Client: The target is 5-methyltetrahydrofolate--homocysteine methyltransferase from Eubacteriales, possibly just one domain of it.

Target sequence: MEKEHIELKFIDKSETIRYMGYKDSIPDVAMTKIILEQEENVLKNIKPDYTYKVFDIEEDDGKIHLKGTNVYLQGESIKEHLKYCNKAVIMCATLSDKLDKLLRQAEVSNMLNALIIDALANAAIEQVCDKAEDIILKNFKDYKSTWRFGVGYGDFPLSQQGEILNILNAGKLIGVCMNESFILTPRKSVTCVIGLSDMDKDISTKKTCKNCQFLGRCKYREKNEVCYGE

Starting binder: MEELLDKLMGMSDEELEEFFDELAGDSEKLKELGEEIIQIIKIARNFEKNGGSPDDPRKIRRYRRAIIRALRKFILQLVALANQ

In silico complex, binder last:
């Protein structure tokens, strides 16, 4: 699939302040003013893009094969995630590289701004992924879909990041690359897998505490709460 | 510097405002730097109050480093004014 552009007109404020550690409180007037100023700054410095491909999948020797490729997704986490799925969407999204310069400049001049920009960017890339997913899934109305499973989540090896970027041609199409530690550049870029199923079976449609990688060591569950807004 | 940070993290909002207001005097530059520090401390407290994720120690360290960096700038500006 070719590159697709997304335009954001605003950044979700509830998600932004969640990334700043707010839960039951809201930012005061001074903090709110800064967040609003930096939201405008972030929106001017992002070029949200995504690319994706859809593959038929099958289990082969304990791995999930992306049919038509030599890519085999490894790990029990991704195998369980894709249980009863017969297709997978492989997606990469980014806010692009201009934001990285803004972050570096803020880190030199004003650390508060840098921290707020980072929180806004985290909310923004999630919005981009939500919008991209909605666009992609319009072509699969007869399918159920899983939540977006990130490369490196659970035991899905982060070392497969290069294979994922390569089958998407993400470097050429949207400028997303990785370094030798498998860290994506630009900084606000993501890779993920969405399972699709047309079967009459339950699949992993929502991220829950039962399937969370922090199960058993999560302060929210100790308080019988959730961290993801459910 | 860590001792000063621990003391600041333990102050109330009113104590923080008074502390930095007294040090800043009439200097607009120091007032701005003080406000930057106070606001980062407030964010850091969110993670101490509401945290429960295994990532929280890393987030707390990030905010603590940001406060130290801003404190260093504050102190340098304070010294610069004292030498004028």
């Amino acid at each position: 699939m070719e590159k697709e552009h997304i335009e954001l007109k605003f950044i979700d404020k509830s998600e932004t302040i969640r990334y700043m550690g707010y839960k039951d409180s809201i930012p005061d007037v001074a903090m709110t003013k800064i967040i609003l100023e930096q939201e405008e700054n972030v929106l001017k410095n992002i070029k949200p893009d995504y690319t994706y491909k859809v593959f038929d999948i099958e289990e082969d020797d304990g791995k999930i094969h992306l049919k038509g490729t030599n890519v085999y997704l490894q790990g029990e986490s991704i195998k369980e995630h894709l249980k009863y799925c017969n297709k997978a969407v492989i997606m990469c999204a980014t806010l692009s590289d201009k934001l990285d310069k803004l972050l570096r400049q803020a880190e030199v001049s004003n650390m508060l701004n840098a921290l707020i920009i980072d929180a806004l960017a985290n909310a923004a890339i999630e919005q981009v992924c939500d919008k991209a997913e909605d666009i992609i899934l319009k072509n699969f109305k007869d399918y159920k879909s899983t939540w977006r499973f990130g490369v490196g989540y659970g035991d899905f090896p982060l070392s497969q990041q290069g294979e994922i970027l390569n089958i998407l041609n993400a470097g050429k199409l949207i400028g997303v690359c990785m370094n030798e530690s498998f860290i994506l550049t630009p900084r606000k870029s993501v890779t993920c897998v969405i399972g699709l199923s047309d079967m009459d079976k339950d699949i992993s449609t929502k991220k829950t505490c039962k399937n969370c990688q922090f199960l058993g060591r999560c302060k929210y569950r100790e308080k019988n709460e959730v961290c993801y807004g459910e | 510097m860590e001792e000063l940070l621990d003391k600041l993290m333990g102050m109330s909002d009113e104590e923080l405002e008074e502390f930095f207001d007294e040090l800043a005097g009439d200097s607009e530059k120091l007032k701005e730097l003080g406000e930057e520090i106070i606001q980062i401390i407030k964010i850091a407290r969110n993670f101490e109050k509401n945290g429960g994720s295994p990532d929280d120690p890393r987030k707390i360290r990030r905010y603590r480093r940001a406060i130290i960096r801003a404190l260093r700038k504050f102190i340098l500006q304070l010294v610069a004014l004292a030498n004028q």

All structures and binding effects here come from computer prediction, with no laboratory measurement behind them.

Binder F47, in helix 3, rests against target M20 and G21. Does swapping F to Q at position 47 hurt binding?

Consultant: Yes, it is predicted to hurt. Glutamine hydrogen-bonds to the backbone of target Y19 and M20, but the binder shifts and its N46 loses a bond to M20. The new polar contacts probably cannot replace the ring's hydrophobic cover.

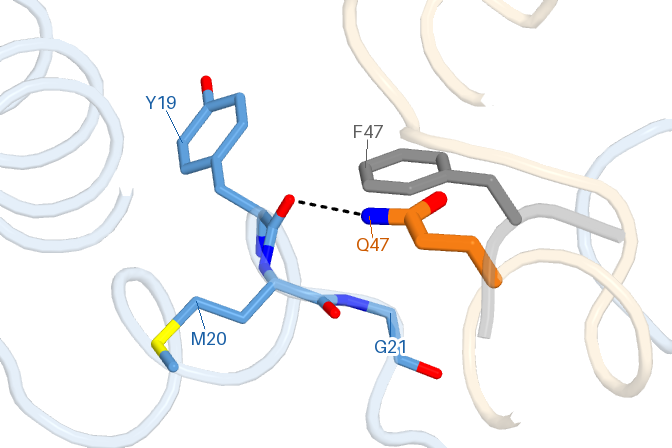
F to Q at position 47 beside target Y19, M20 and G21, with the old side chain gray, the new one orange and the target blue. These views use one predicted model apiece and draw its polar contacts as dashes; the text follows the consensus of the predictions, so the two can differ.

Client: Binder S27, in a loop, has no stable target contact. Rate S to D at position 27.

Consultant: Neutral, the prediction suggests. Aspartate also stays clear of the target. Binder K73 loses its backbone bond to target S109, apparently at little cost.

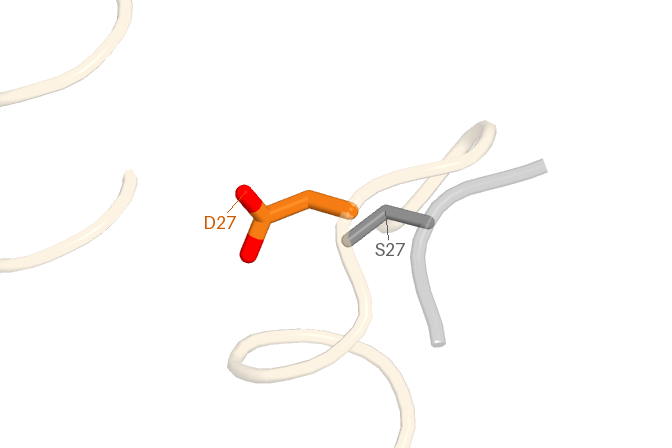
S to D at position 27, with no target residue near enough to show.

Client: Binder N46, in helix 3, bonds to target M20's backbone and touches G21 and Y22. Would you expect N to E at position 46 to destabilise the complex?

Consultant: No, predicted stability stays about the same. In a shifted pose, glutamate touches target Y22 and hydrogen-bonds to S25. Binder F47 leaves target M20, but binder Y63 bonds to that residue's backbone, perhaps compensating.

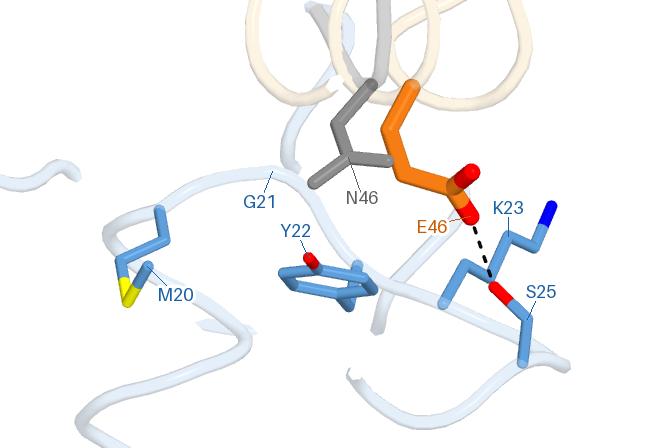
N to E at position 46, with target M20, G21, Y22, K23 and S25.

Client: Binder E35, in helix 3, only grazes target A30. Does E to Y at position 35 hurt binding?

Consultant: Yes, modelled binding weakens. Tyrosine reaches target I34, but binder K42 loses its salt bridge to target D28, and binder N46 its bond to target M20. The bulky ring may unsettle the rest of the helix.

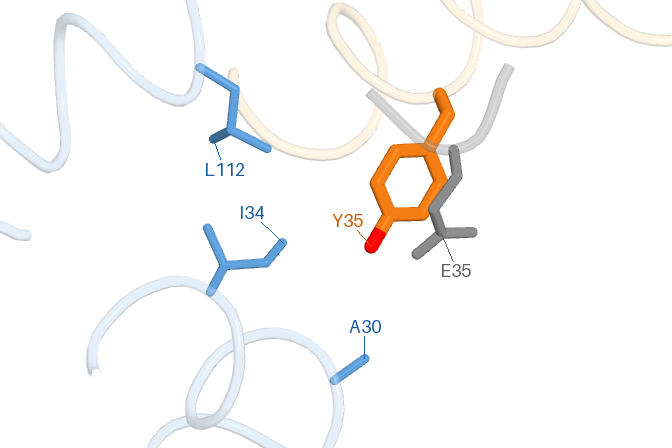
E to Y at position 35, with target A30, I34 and L112.

Client: Binder R62, in helix 4, lies against target L115 and forms a salt bridge with D118. Rate R to K at position 62.

Consultant: Most likely neutral for predicted binding. Lysine keeps both interactions, so either long, positive side chain seems to serve.

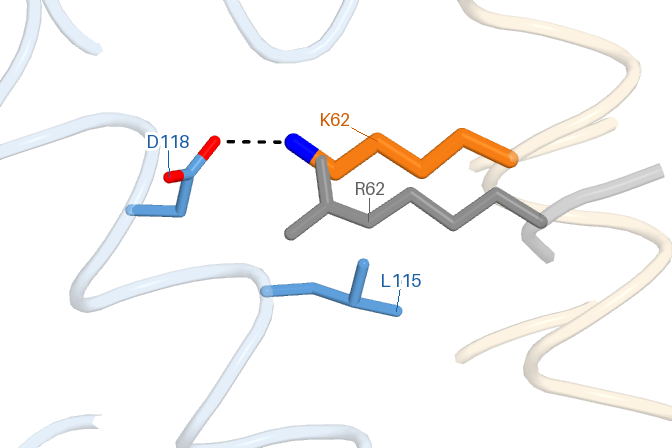
R to K at position 62, with target L115 and D118.

Client: Binder I40, in helix 3, nestles among target M111, L112 and L115. Would you expect I to T at position 40 to destabilise the complex?

Consultant: Yes, the mutant complex is predicted to be less stable. Threonine loses target M111 and only brushes L112 and L115. It is probably too small and polar for this greasy patch.

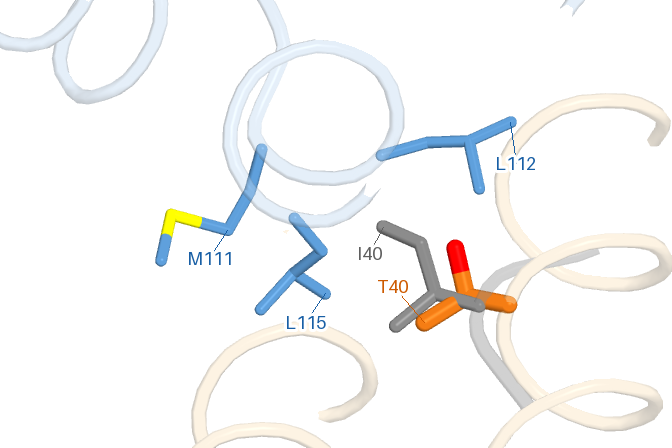
I to T at position 40, with target M111, L112 and L115.

Client: Back to binder R62, the partner of target L115 and D118. Does R to W at position 62 hurt binding?

Consultant: Yes, the prediction is weaker binding. Tryptophan covers target M111, L115 and D118 but cannot form the salt bridge. Binder K59 pairs with D118 instead, yet the mutant still falls short. Since lysine is tolerated, positive charge at 62 itself seems to matter.

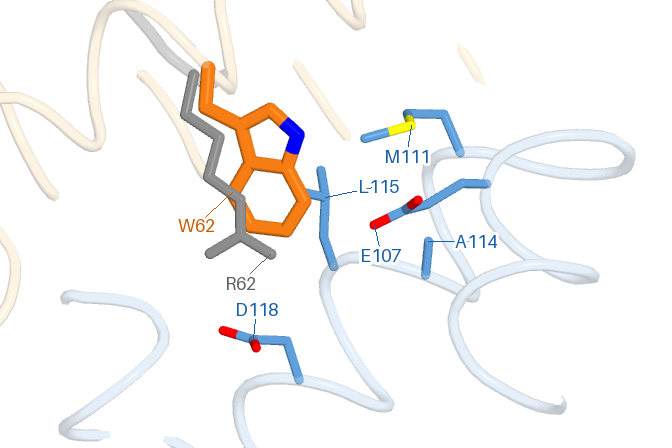
R to W at position 62, with target E107, M111, A114, L115 and D118.

Client: Binder Y63, in helix 4, leans on target L115. Rate Y to F at position 63.

Consultant: Harmful, going by the prediction. The ring still meets target L115, while binder N46 and K73 lose their bonds to the target backbone. The missing hydroxyl has no identified partner in the current lead, so the cause is unclear.

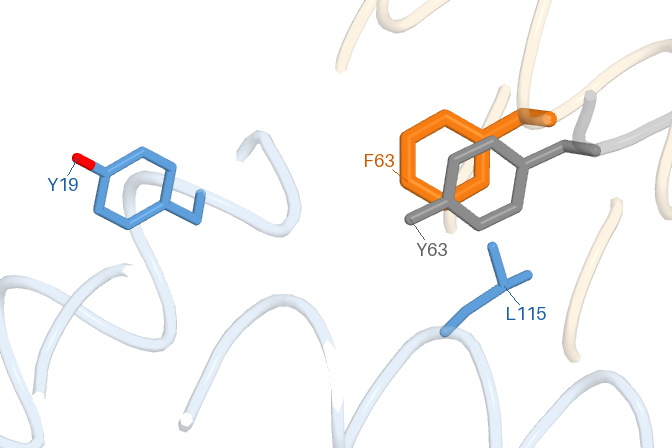
Y to F at position 63, with target Y19 and L115.

Client: Binder S53, in a loop, skims target K219. Would you expect S to V at position 53 to destabilise the complex?

Consultant: No, computed stability hardly moves. Valine meets target Y19, but this peripheral contact seems to add little.

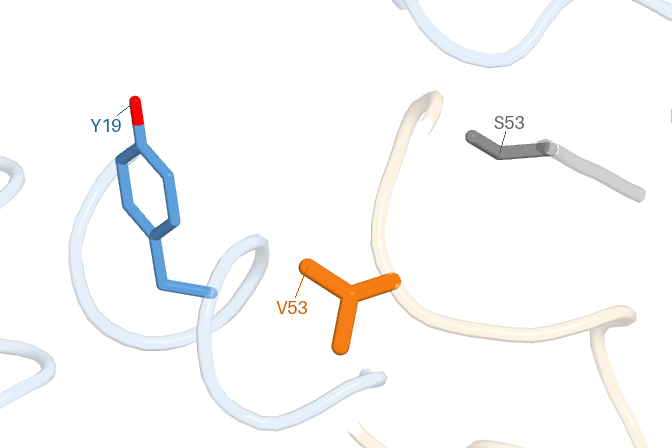
S to V at position 53 near target Y19, with the old binder superimposed on the new pose.

Client: Binder E36, in helix 3, touches target N110 and bonds to M111's backbone. Does E to F at position 36 hurt binding?

Consultant: Yes, predicted binding suffers badly. The mutant has no reliable placement on the target, so its contacts cannot be read. A rigid, nonpolar ring may fit poorly beside this exposed backbone.

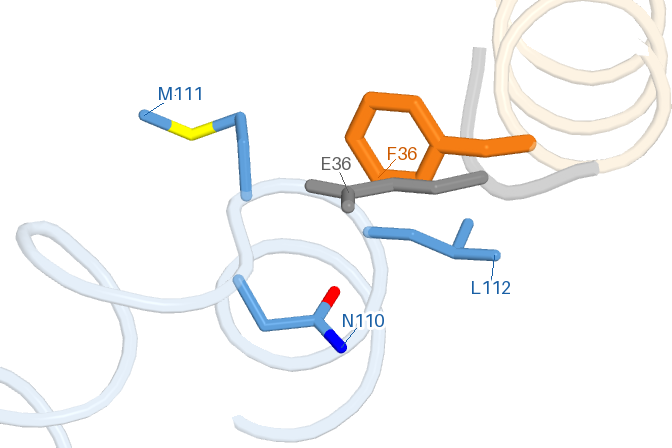
E to F at position 36, with target N110, M111 and L112.

Client: Binder P54, in a loop, sits against target F214. Rate P to E at position 54.

Consultant: Likely harmful to modelled binding. Glutamate lies against target K219 instead, and the binder shifts, losing its K42 salt bridge and the contacts of its N46 and F47 with target M20. Proline may help by keeping the loop stiff.

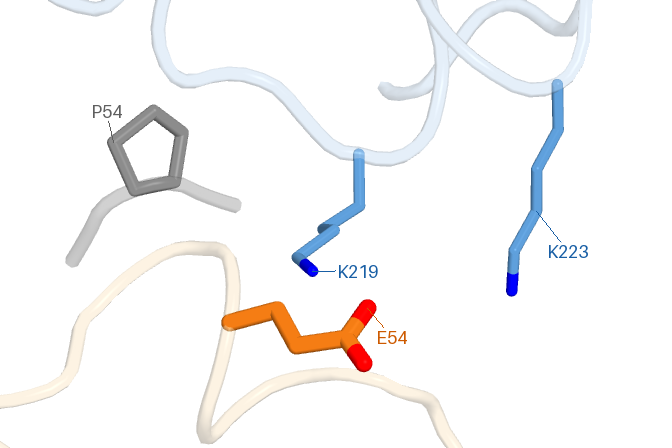
P to E at position 54 near target K219 and K223, with the old binder superimposed on the new pose.

Client: Binder I43, in helix 3, contacts target M20 and M31. Would you expect I to L at position 43 to destabilise the complex?

Consultant: No, the complex is predicted to be more stable. Leucine keeps both target methionines and adds Y22. Branching farther from the backbone probably lets it fill this hydrophobic site better. This mutant becomes the current lead, and the swap is carried forward.

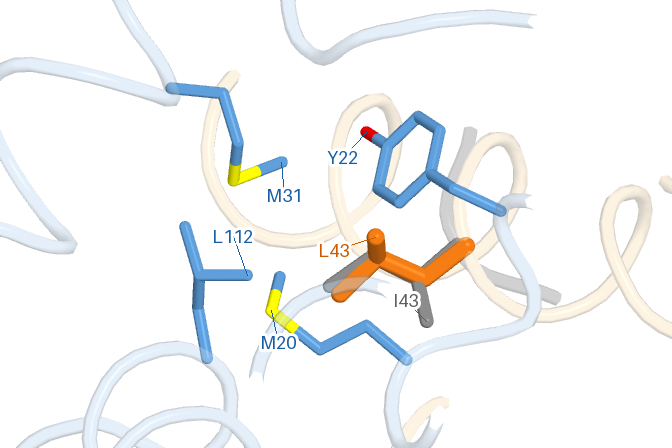
I to L at position 43, with target M20, Y22, M31 and L112.

Client: In the current lead, binder E36 still meets target N110 and M111's backbone. Does E to Q at position 36 hurt binding?

Consultant: No, predicted binding is essentially unchanged. Glutamine touches target N110 and L112 without the backbone bond. Neither that bond nor the charge seems essential, so phenylalanine's trouble is more plausibly its bulk or nonpolar character.

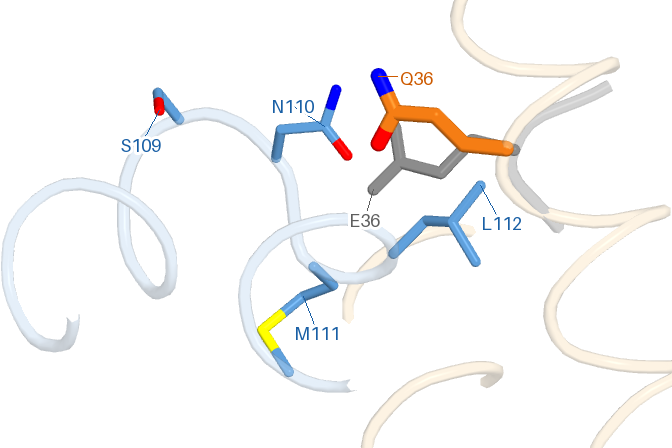
E to Q at position 36, with target S109, N110, M111 and L112.

Client: Binder N46 bonds to target M20 and touches G21 and Y22. Rate N to L at position 46.

Consultant: Neutral, as modelled. Leucine keeps target G21 and Y22 but cannot make the bond. The pose shifts, with binder P57 replacing P54 against target F214. As with glutamate, the original bond looks dispensable.

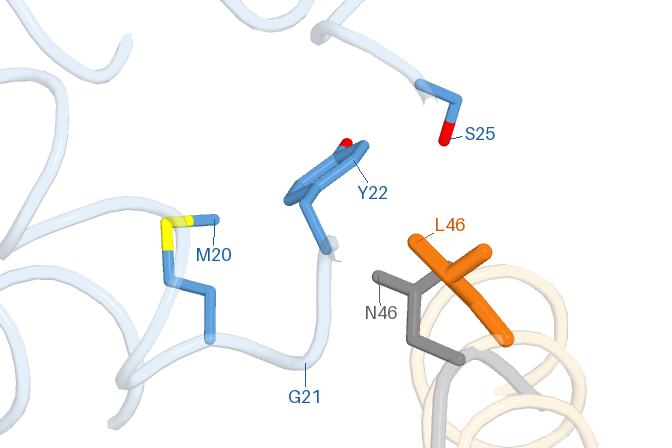
N to L at position 46, with target M20, G21, Y22 and S25.

Client: Binder Q39, in helix 3, lies against target M31 and L112. Would you expect Q to E at position 39 to destabilise the complex?

Consultant: Yes, the predicted destabilisation is large. Glutamate keeps target L112 but loses M31, and contacts rearrange around binder N46 and P54. Its shape is nearly the same, so the likely cost is a negative charge between hydrophobic side chains.

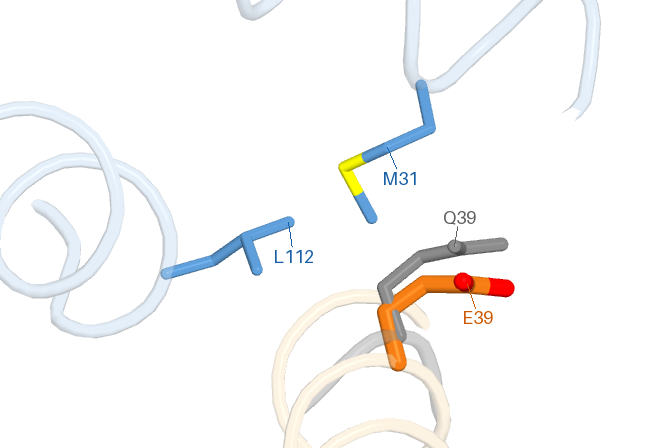
Q to E at position 39, with target M31 and L112.

Client: In the current lead, binder P54 touches target F214, C218 and C227. Does P to D at position 54 hurt binding?

Consultant: Yes, binding is computed to weaken. Aspartate finds no lasting partner, the pose moves, and binder N46 and F47 again lose their hold on target M20. Both acidic swaps suggest that proline's rigidity or nonpolar surface helps seat the binder.

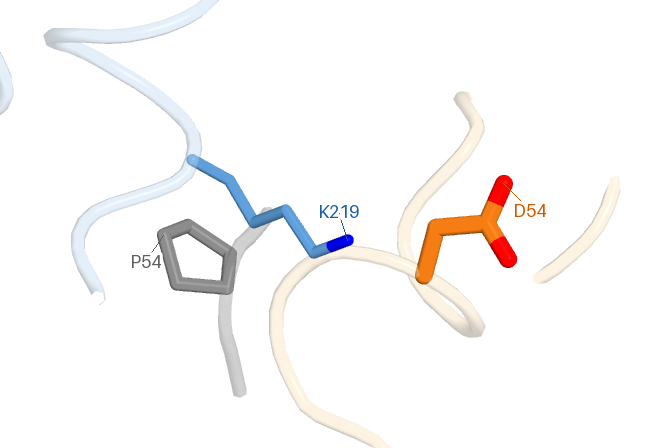
P to D at position 54 near target K219, with the old binder superimposed on the new pose.

Client: Take binder N46 again, beside target M20, G21 and Y22. Rate N to H at position 46.

Consultant: Very harmful, according to the prediction. Histidine touches target Y22 and bonds to S25, and binder P54 leaves target F214. The tolerated glutamate and leucine mutants show similar changes, so the contacts do not explain the drop.

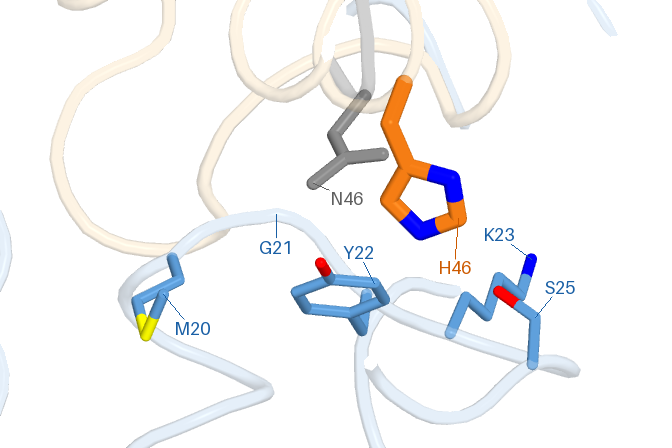
N to H at position 46, with target M20, G21, Y22, K23 and S25.

Client: Binder A70, in helix 4, makes no consistent target contact. Would you expect A to V at position 70 to destabilise the complex?

Consultant: No, predicted stability improves. Valine reaches target M111, and binder K73 moves its backbone bond from target S109 to V108. The larger side chain probably extends the hydrophobic cover around M111. This swap is kept too.

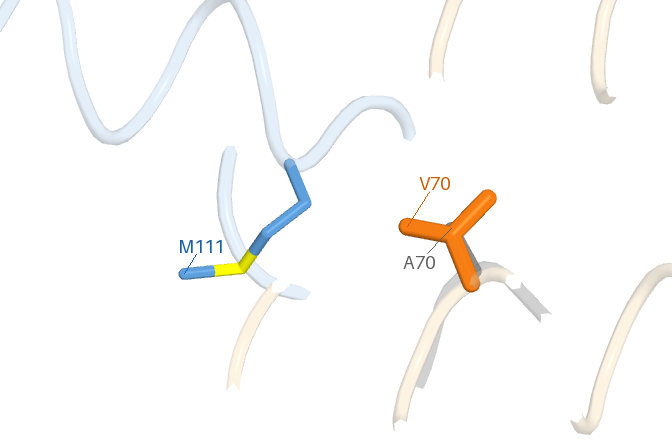
A to V at position 70, with target M111.

Client: Which design is best overall?

Consultant: The one combining I to L at position 43 with A to V at position 70. It is predicted to bind far better than the start, with a confidently modelled interface.

Final binder: MEELLDKLMGMSDEELEEFFDELAGDSEKLKELGEEIIQIIKLARNFEKNGGSPDDPRKIRRYRRAIIRVLRKFILQLVALANQ

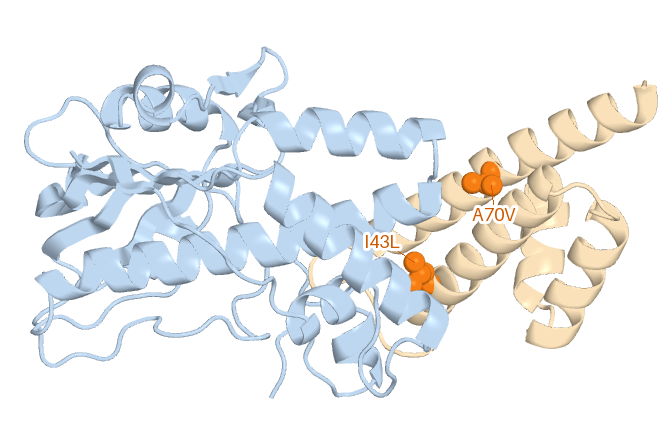
The whole final complex, with the target pale blue, the binder pale orange and the changed side chains as orange spheres.

Client: What does this target want from a binder?

Consultant: The predictions favor hydrophobic cover over two patches, supplied by helices 3 and 4. Binder L43 and F47 serve the patch around target M20, Y22 and M31. Binder I40, Y63, A66 and V70 cover the one around target M111, L112 and L115. Between them, position 39 does best with uncharged glutamine.

Around the edges, they favor arginine or lysine at binder position 62 facing target D118, glutamate or glutamine at 36, and proline at 54. The best design also pairs binder K42 with target D28 and bonds binder R69 and K73 to the target backbone, though none of these is swapped directly. Position 46 accepts asparagine, glutamate or leucine.

They disfavor polar replacements at binder positions 40 and 47, acids at 39 and 54, removing the hydroxyl at 63, and the aromatic rings tried at 35, 36, 46 and 62. Both predicted gains come from modest hydrophobic swaps that extend an existing patch.